# Minibinder variants against a Halobacteria peroxiredoxin

The target is a thioredoxin-dependent peroxiredoxin from Halobacteria.

Target sequence: MVTVGDAAPSFELPGTGGSDTEVPTYRLDDALGDGPVVLAFYAFDFHPGCAEQLCSIRDLSWFDVDPDVSVFGISTDRVFSHRAFAEQHDIDFPLLSDSDGGVAEAYDVFRSELLGHRRVSKRALFLLDTEGTVRYRWVGEGPEATPNLTPLYEALEEVSD

Starting binder sequence: GQTVFRQIVRYKGVDEDLLEDLWEEFEDYFEEELADMLERPPSPERFYFDSYRAFYLNAQEDFIEEYVAANN

Folding the sequences together gives this model.
Amino acid sequence: MVTVGDAAPSFELPGTGGSDTEVPTYRLDDALGDGPVVLAFYAFDFHPGCAEQLCSIRDLSWFDVDPDVSVFGISTDRVFSHRAFAEQHDIDFPLLSDSDGGVAEAYDVFRSELLGHRRVSKRALFLLDTEGTVRYRWVGEGPEATPNLTPLYEALEEVSD
Amino acid sequence: GQTVFRQIVRYKGVDEDLLEDLWEEFEDYFEEELADMLERPPSPERFYFDSYRAFYLNAQEDFIEEYVAANN
């Protein structure tokens, strides 16, 4: 079980941010070399609740706390779906494709099925410090669960000082 | 349209001269994929409907990957 104080599982995933014919690969270890990392797991591209969550994360004032923080959205949808979704909602951070659900499973946020879709991520938020330690964890449980972002900001301030 | 499908064809290194033929095959493929998905449960329609675009776009990438695997 991945909880606060644990080492975050490593990964390498394709994602958005390239040209029409380019699919960049993102390595967690490289991002941690640049600063703290926020991971936002979600279930489905284009789902209104997932879009609202990612838009809220997009609108956070990360530069006011730490200009070096990296933010990634992660779901089991493929990169070209991610690309269309990010364009529709002006999501300015990479959306990573965990197509087999292996990263969601490693973070203990995997679902085998939701609404007829197999291998889906739960909605979840993680903050990782530059040593790869989990400093904040929220996992959506139940239909009306929403994250409390105040503890996330507080954790980010701690790892940035 | 075919805009995302063309990007996938290019990215996977498939001959773009085949685009129209592959698109027609994809349309039949997708009808079957959608039918299989809708088989159970019977109607998460609003949530399912809102994520339909992801399902559709993901199927395009899956189809081209299967084509590449079958031809190499």

All structures and binding effects described here are computed predictions, with no experimental test behind them.

## Round 1: Q7H/R53N

Binder Gln7, in helix 1, rests against target Phe80, while binder Arg53, in helix 3, lies on target Phe46 and hydrogen-bonds to target Gln88. With Q7H/R53N, predicted association is disfavored relative to the starting design. No reliable bound arrangement emerges, and either mutation could be responsible.

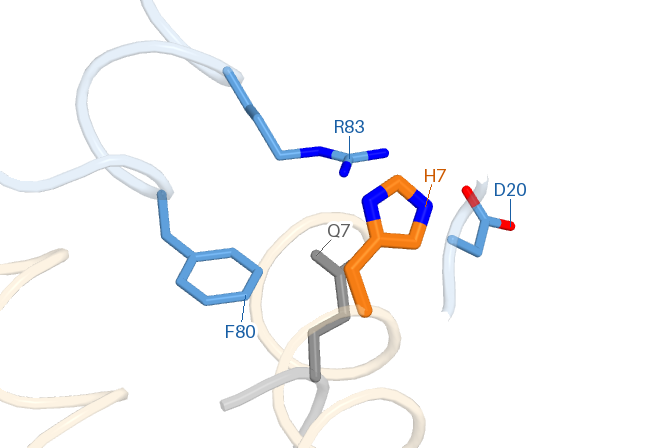
Q7H near target Phe80, with the old side chain gray, the new one orange and target residues blue. Dashes in these pictures mark polar contacts in a single prediction; the text goes by what most predictions agree on, which may be fewer bonds.

## Round 2: F47K

Binder Phe47, in helix 3, contacts target Phe44, His47 and Leu115. Against the starting design, F47K likely loses on binding by a wide margin. The binder cannot be placed with confidence, plausibly because a flexible, charged lysine is a poor substitute for a ring on this largely nonpolar patch.

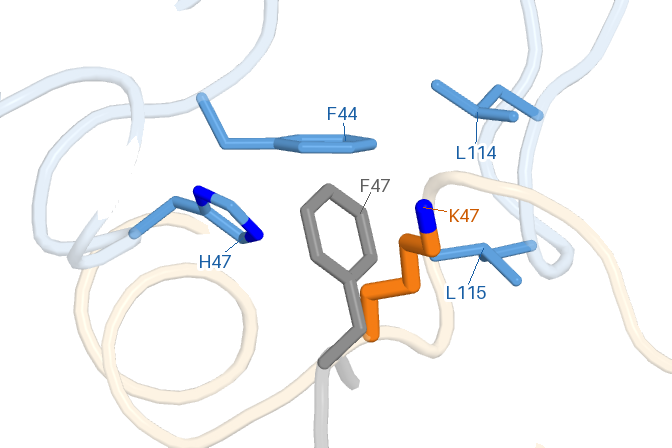
F47K overlaid on the earlier pose, near target Phe44, His47 and Leu115.

## Round 3: Q7M/R53S

These mutations replace binder Gln7, on target Phe80, and binder Arg53, on target Phe46 and Gln88. In terms of binding, Q7M/R53S presumably makes the binder inferior to the starting design. Its new contacts are uncertain. Serine probably lacks the reach of arginine, but its effect cannot be separated from that of the methionine.

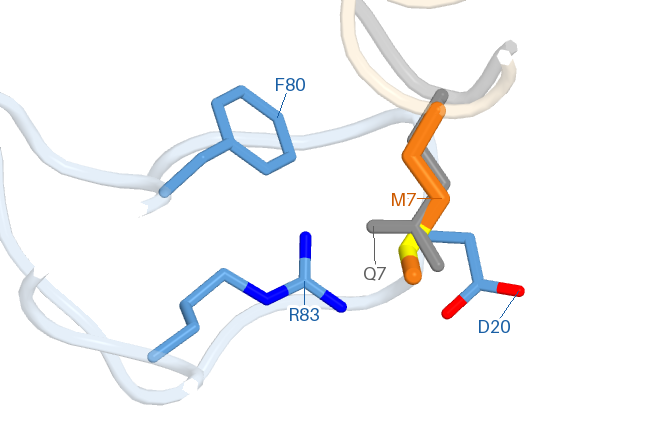
Q7M near target Asp20, Phe80 and Arg83.

## Round 4: D50P/F55Y

In helix 3, binder Asp50 meets target Pro48, and binder Phe55 grazes target His117. D50P/F55Y is expected to weaken the complex greatly. No dependable pose results. Proline lacks a backbone amide hydrogen and may distort the helix, although the added tyrosine hydroxyl could also contribute.

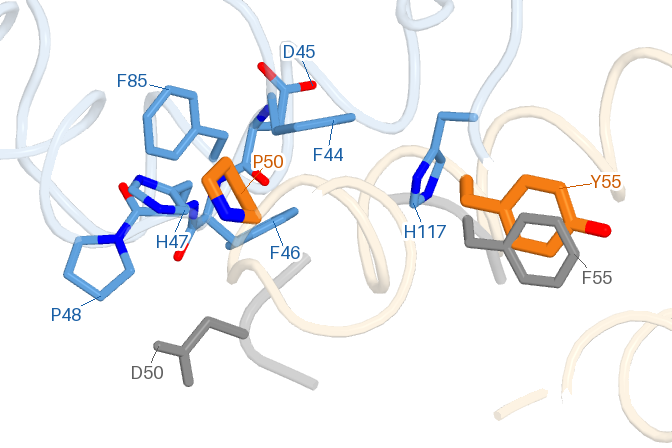
D50P/F55Y overlaid on the earlier pose, near target His47, Pro48 and His117.

## Round 5: V4K

Binder Val4 sits against target Phe80, as do binder Gln7, Ile8 and Tyr11. Benchmarked against the starting design, the V4K variant ranks far lower for predicted binding. Its placement is unresolved. The aromatic ring probably prefers a compact hydrophobic neighbor to a long, charged one.

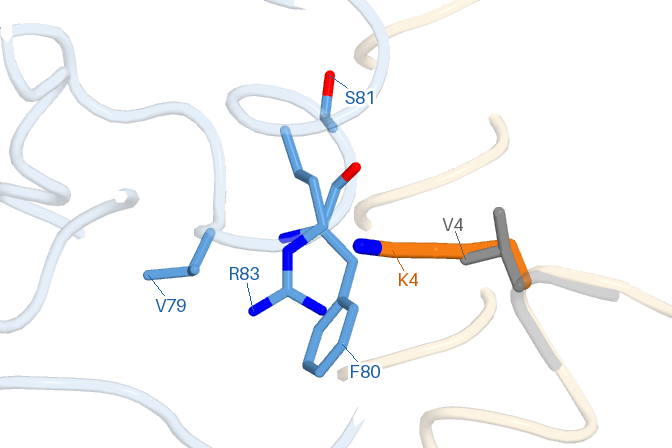
V4K overlaid on the earlier pose, near target Val79, Phe80 and Arg83.

## Round 6: R53W/E61I

Binder Arg53 spans target Phe46 and Gln88, and binder Glu61 lies against target Arg78 and Phe80. With R53W/E61I, modeled binding comes out much weaker than for the starting design. No clear binding mode appears. Both mutations put hydrophobic groups beside polar partners, which may cost a hydrogen bond at one site and charge attraction at the other.

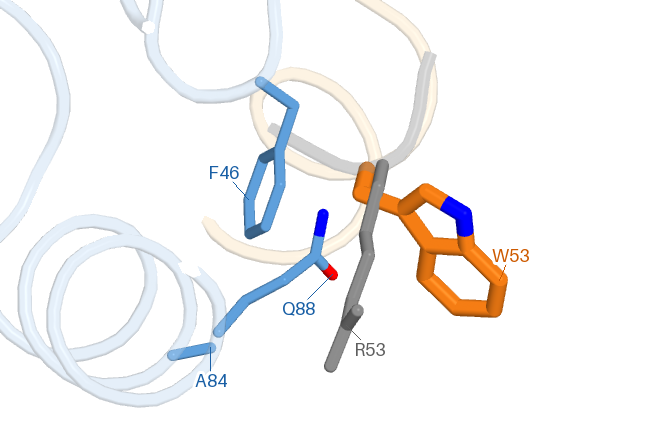
R53W overlaid on the earlier pose, near target Phe46, Ala84 and Gln88.

## Round 7: F49E/D50T

Binder Phe49 has no consistent partner on the target, while binder Asp50 touches target Pro48. For the binder carrying F49E/D50T, predicted association is favored over the starting design, and both mutations are carried forward.

Binder Thr50 rests on target His47, with a hydrogen bond between their backbones, and binder Glu49 only brushes target Pro48. Binder Arg40 now reaches target Gly116, and binder Pro42 and Arg46 take over from Phe47 on target Leu115. The pair may seat helix 3 more favorably, though neither mutation is tested alone.

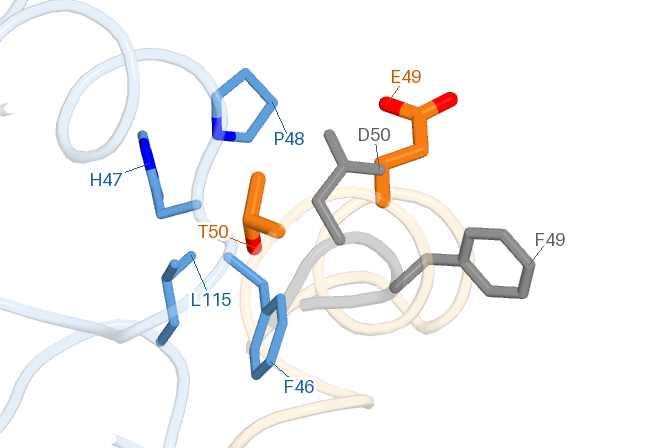
F49E/D50T near target His47, Pro48 and Leu115.

## Round 8: R46Y

Binder Arg46 leans on target Leu115. Against the best design so far, R46Y likely loses heavily on binding. The variant has no trustworthy pose, so its contacts cannot explain why tyrosine fares poorly in this sequence context.

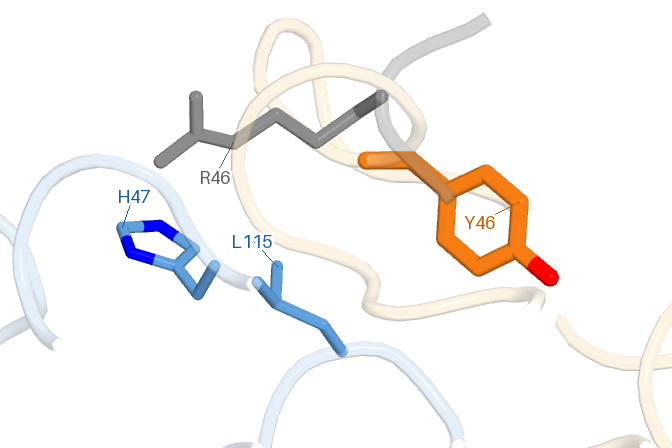
R46Y near target His47 and Leu115.

## Round 9: Y11G/F55Y

Binder Tyr11 contacts target Val23 and Phe80, and binder Phe55 now lies against target His117. In terms of binding, Y11G/F55Y presumably makes the binder far inferior to the best design so far. The bound geometry is uncertain. Glycine removes an aromatic contact and may loosen helix 1, but F55Y, also present in round 4, could share the blame.

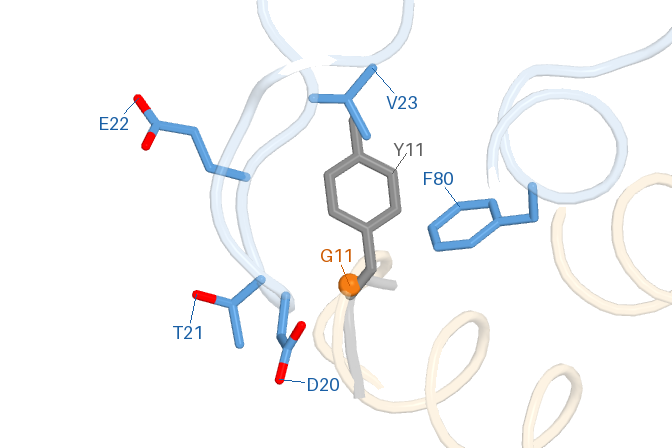
Y11G near target Thr21, Val23 and Phe80.

## Round 10: R46Y/S51Y

Binder Arg46 touches target Leu115, while binder Ser51 contacts target Phe44 and His117, hydrogen-bonding to the latter. R46Y/S51Y is expected to strengthen the complex relative to the best design so far, and both mutations are kept.

Binder Tyr51 spreads across target Phe44, His47, Leu115 and His117, and binder Tyr46 stays on that leucine. Binder Met37 leaves target Gly116, binder Pro42 leaves target Leu115, and binder Thr50 loses its backbone hydrogen bond. Because R46Y alone is unfavorable, the gain probably depends on Tyr51, whose ring may fill space that serine leaves empty.

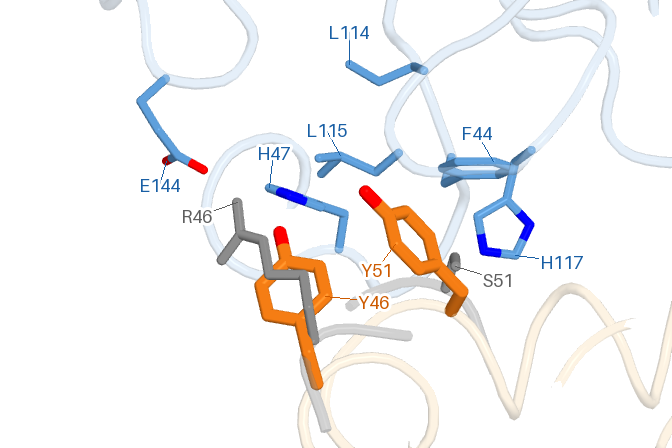
R46Y/S51Y near target Phe44, His47, Leu115 and His117.

## Round 11: P41V

Binder Pro41, in the loop between helices 2 and 3, only skims target Leu115 and Gly116. Benchmarked against the best design so far, the P41V variant ranks far higher for predicted binding and is carried forward.

Binder Val41 itself hardly reaches target Leu115. Elsewhere, binder Val4, Pro42 and Ala54 gain contacts with target Phe80, Leu115 and Phe46, respectively. Binder Tyr46 and Tyr51 leave target Leu115, and binder Ala54 leaves target Asp45. The benefit seems indirect: removing proline's backbone constraint may let the helices settle differently.

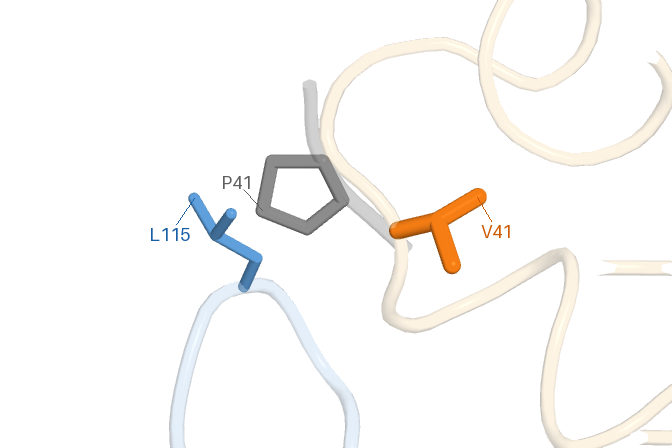
P41V near target Leu115.

## Round 12: Y46R

Binder Tyr46 now makes only glancing contact with target His47. With Y46R, modeled binding comes out about equal to the best design so far, which is retained. Binder Arg46 forms a salt bridge with target Glu144, as does binder Glu65 with target Arg78. These charge pairs may only just repay the cost of shedding water.

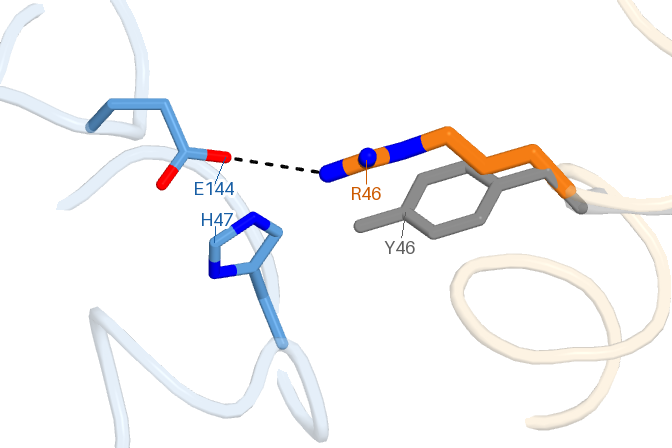
Y46R near target His47 and Glu144.

## Round 13: R40Q/R53E

Binder Arg40, in helix 2, hydrogen-bonds to the backbone of target Gly116 and lies against both it and the like-charged target Arg118. Binder Arg53 engages target Phe46 and Gln88. For the binder carrying R40Q/R53E, predicted association is disfavored relative to the best design so far.

Binder Gln40 scarcely reaches target Gly116, and binder Glu53 keeps only target Phe46. Binder Val4 and Ala54 also lose their packing. These losses apparently outweigh new contacts from binder Tyr46 to target His47, Leu115 and Glu144.

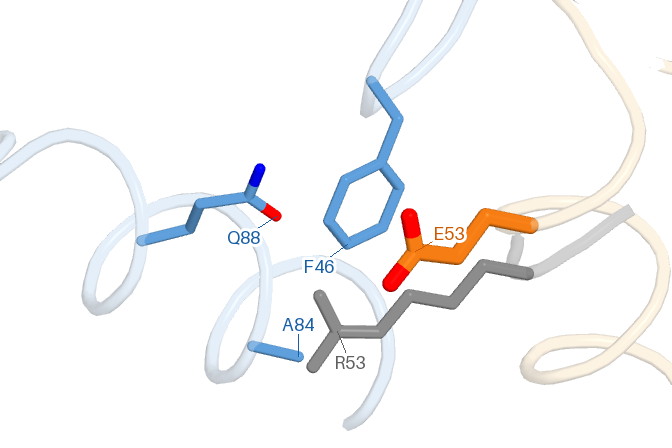
R53E near target Phe46, Ala84 and Gln88.

## Round 14: Y51Q/N58R

Binder Tyr51 contacts target Phe44, His47 and His117. Binder Asn58 hydrogen-bonds to target Asp77 and the backbone of target Arg78. Against the best design so far, Y51Q/N58R likely loses badly on binding. No credible pose remains. Glutamine gives up aromatic packing, and the new arginine may crowd or repel target Arg78, so either mutation could account for the loss.

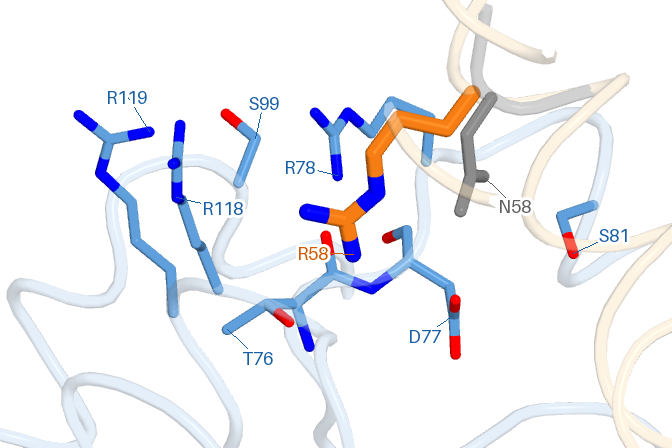
N58R overlaid on the earlier pose, near target Asp77, Arg78 and Arg118.

## Round 15: Y46A

Binder Tyr46 lies at the fringe of the interface, just brushing target His47. In terms of binding, Y46A presumably leaves the binder on par with the best design so far, and it is not adopted. Binder Ala46 makes no lasting contact, while target Arg78 gains a salt bridge with binder Glu65 and a like-charged neighbor in binder Lys12. Together with round 12, this suggests that binder position 46 matters little once Tyr51 and Val41 are present.

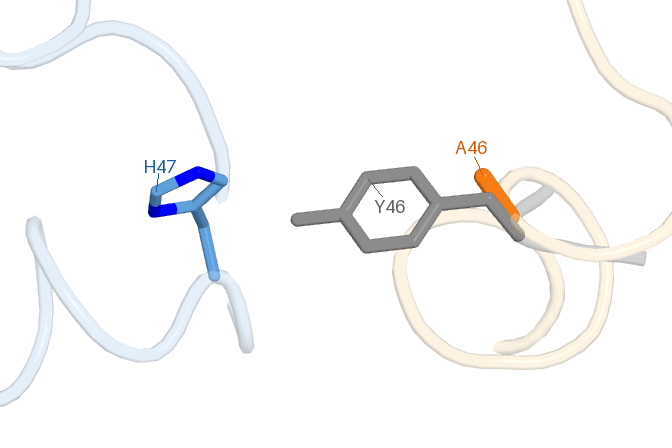
Y46A near target His47.

## Round 16: F47Y/R53L

Binder Phe47 now rests on target His117, and binder Arg53 on target Phe46, with its hydrogen bond to target Gln88. F47Y/R53L is expected to weaken the complex sharply relative to the best design so far. Both new side chains preserve the packing, but the hydrogen bond disappears and binder Pro42 leaves target Leu115. These modest changes do not fully explain so large a drop.

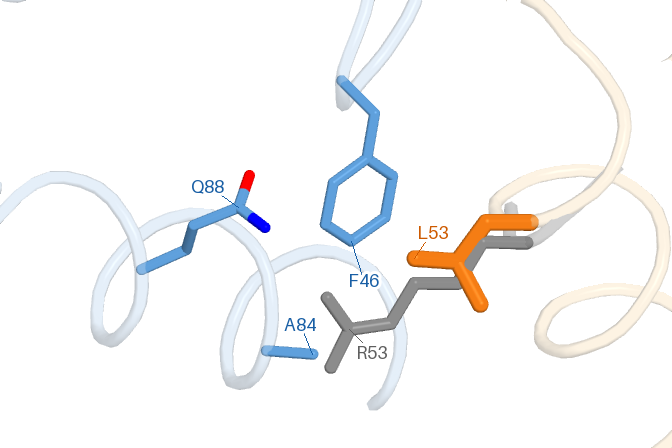
R53L near target Phe46, Ala84 and Gln88.

## Round 17: R40Q

Binder Arg40 contacts target Gly116 and Arg118, hydrogen-bonding to the glycine backbone. Benchmarked against the best design so far, the R40Q variant ranks lower for predicted binding.

Binder Gln40 merely grazes target Gly116, binder Ala54 leaves target Phe46, and binder Glu61 loses its hydrogen bond to the backbone of target Val79. New contacts from binder Tyr46 and Thr50, and relief of charge repulsion, apparently do not compensate. R40Q could therefore explain the loss in round 13 without R53E.

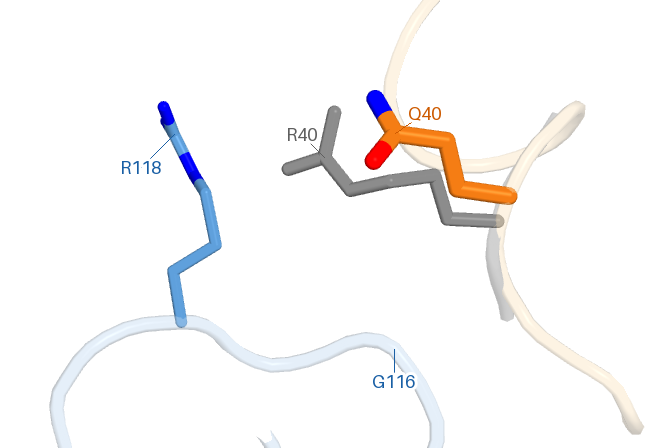
R40Q near target Gly116 and Arg118.

## Round 18: R40S/F47W

Binder Arg40 and Phe47 meet the same target loop, the first at Gly116 and Arg118 and the second at His117. With R40S/F47W, modeled binding comes out about equal to the best design so far, which stays in place. Binder Ser40 has no stable contact and binder Pro42 leaves target Leu115, but binder Trp47 both covers target His117 and hydrogen-bonds to it. The indole may offset the loss of arginine, though neither mutation is isolated.

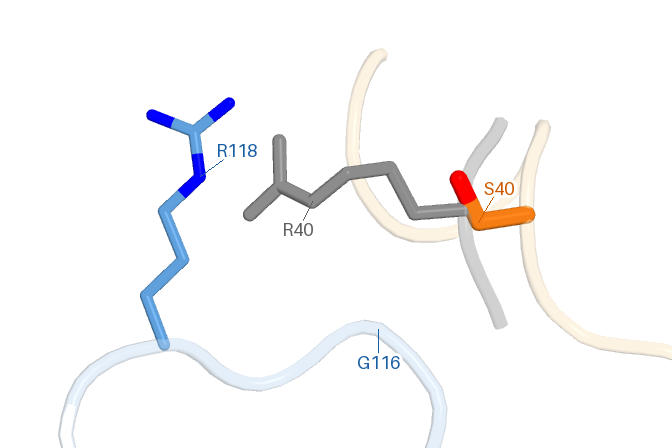
R40S near target Gly116 and Arg118.

## Best design

The best design overall is that of round 11. It carries P41V/R46Y/F49E/D50T/S51Y and ranks far above the starting design in predicted binding, with a confidently modeled interface.

Final binder sequence: GQTVFRQIVRYKGVDEDLLEDLWEEFEDYFEEELADMLERVPSPEYFYETYYRAFYLNAQEDFIEEYVAANN

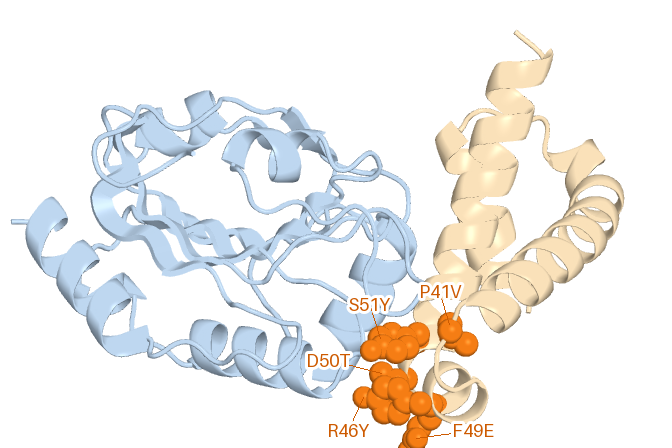
The whole final complex, with the target pale blue, the binder pale orange and side chains that differ from the start as orange spheres.

## What the predictions favor

The predictions favor nonpolar and aromatic packing flanked by specific polar contacts. Binder Val4, Gln7, Ile8 and Tyr11 gather around target Phe80. Aromatic rings at binder positions 47 and 51 cover target His117, with Tyr51 extending to target Phe44 and His47. Small side chains, binder Thr50 and Ala54, fit against target His47 and Phe46. In the binder loop, valine is strongly preferred to proline at position 41, beside the contact from Pro42 to target Leu115.

Among the polar contacts, binder Arg40 reaches the backbone of target Gly116, and binder Arg53 bridges target Phe46 and Gln88. Binder Asn58, Glu61 and Asp62 supply hydrogen bonds and negative charge around target Asp77 and Arg78. Of these binder residues, only Arg40 is supported by a single mutation.

The models argue against lysine at binder positions 4 and 47 and glutamine at 40. Less directly, paired mutations caution against proline or glycine in the contacting helices, tyrosine at 55, and replacing Arg53 or Asn58. Binder position 46 depends on context: tyrosine is costly alongside Ser51, but with Tyr51 and Val41 in place, tyrosine, arginine and alanine are predicted to serve about equally well.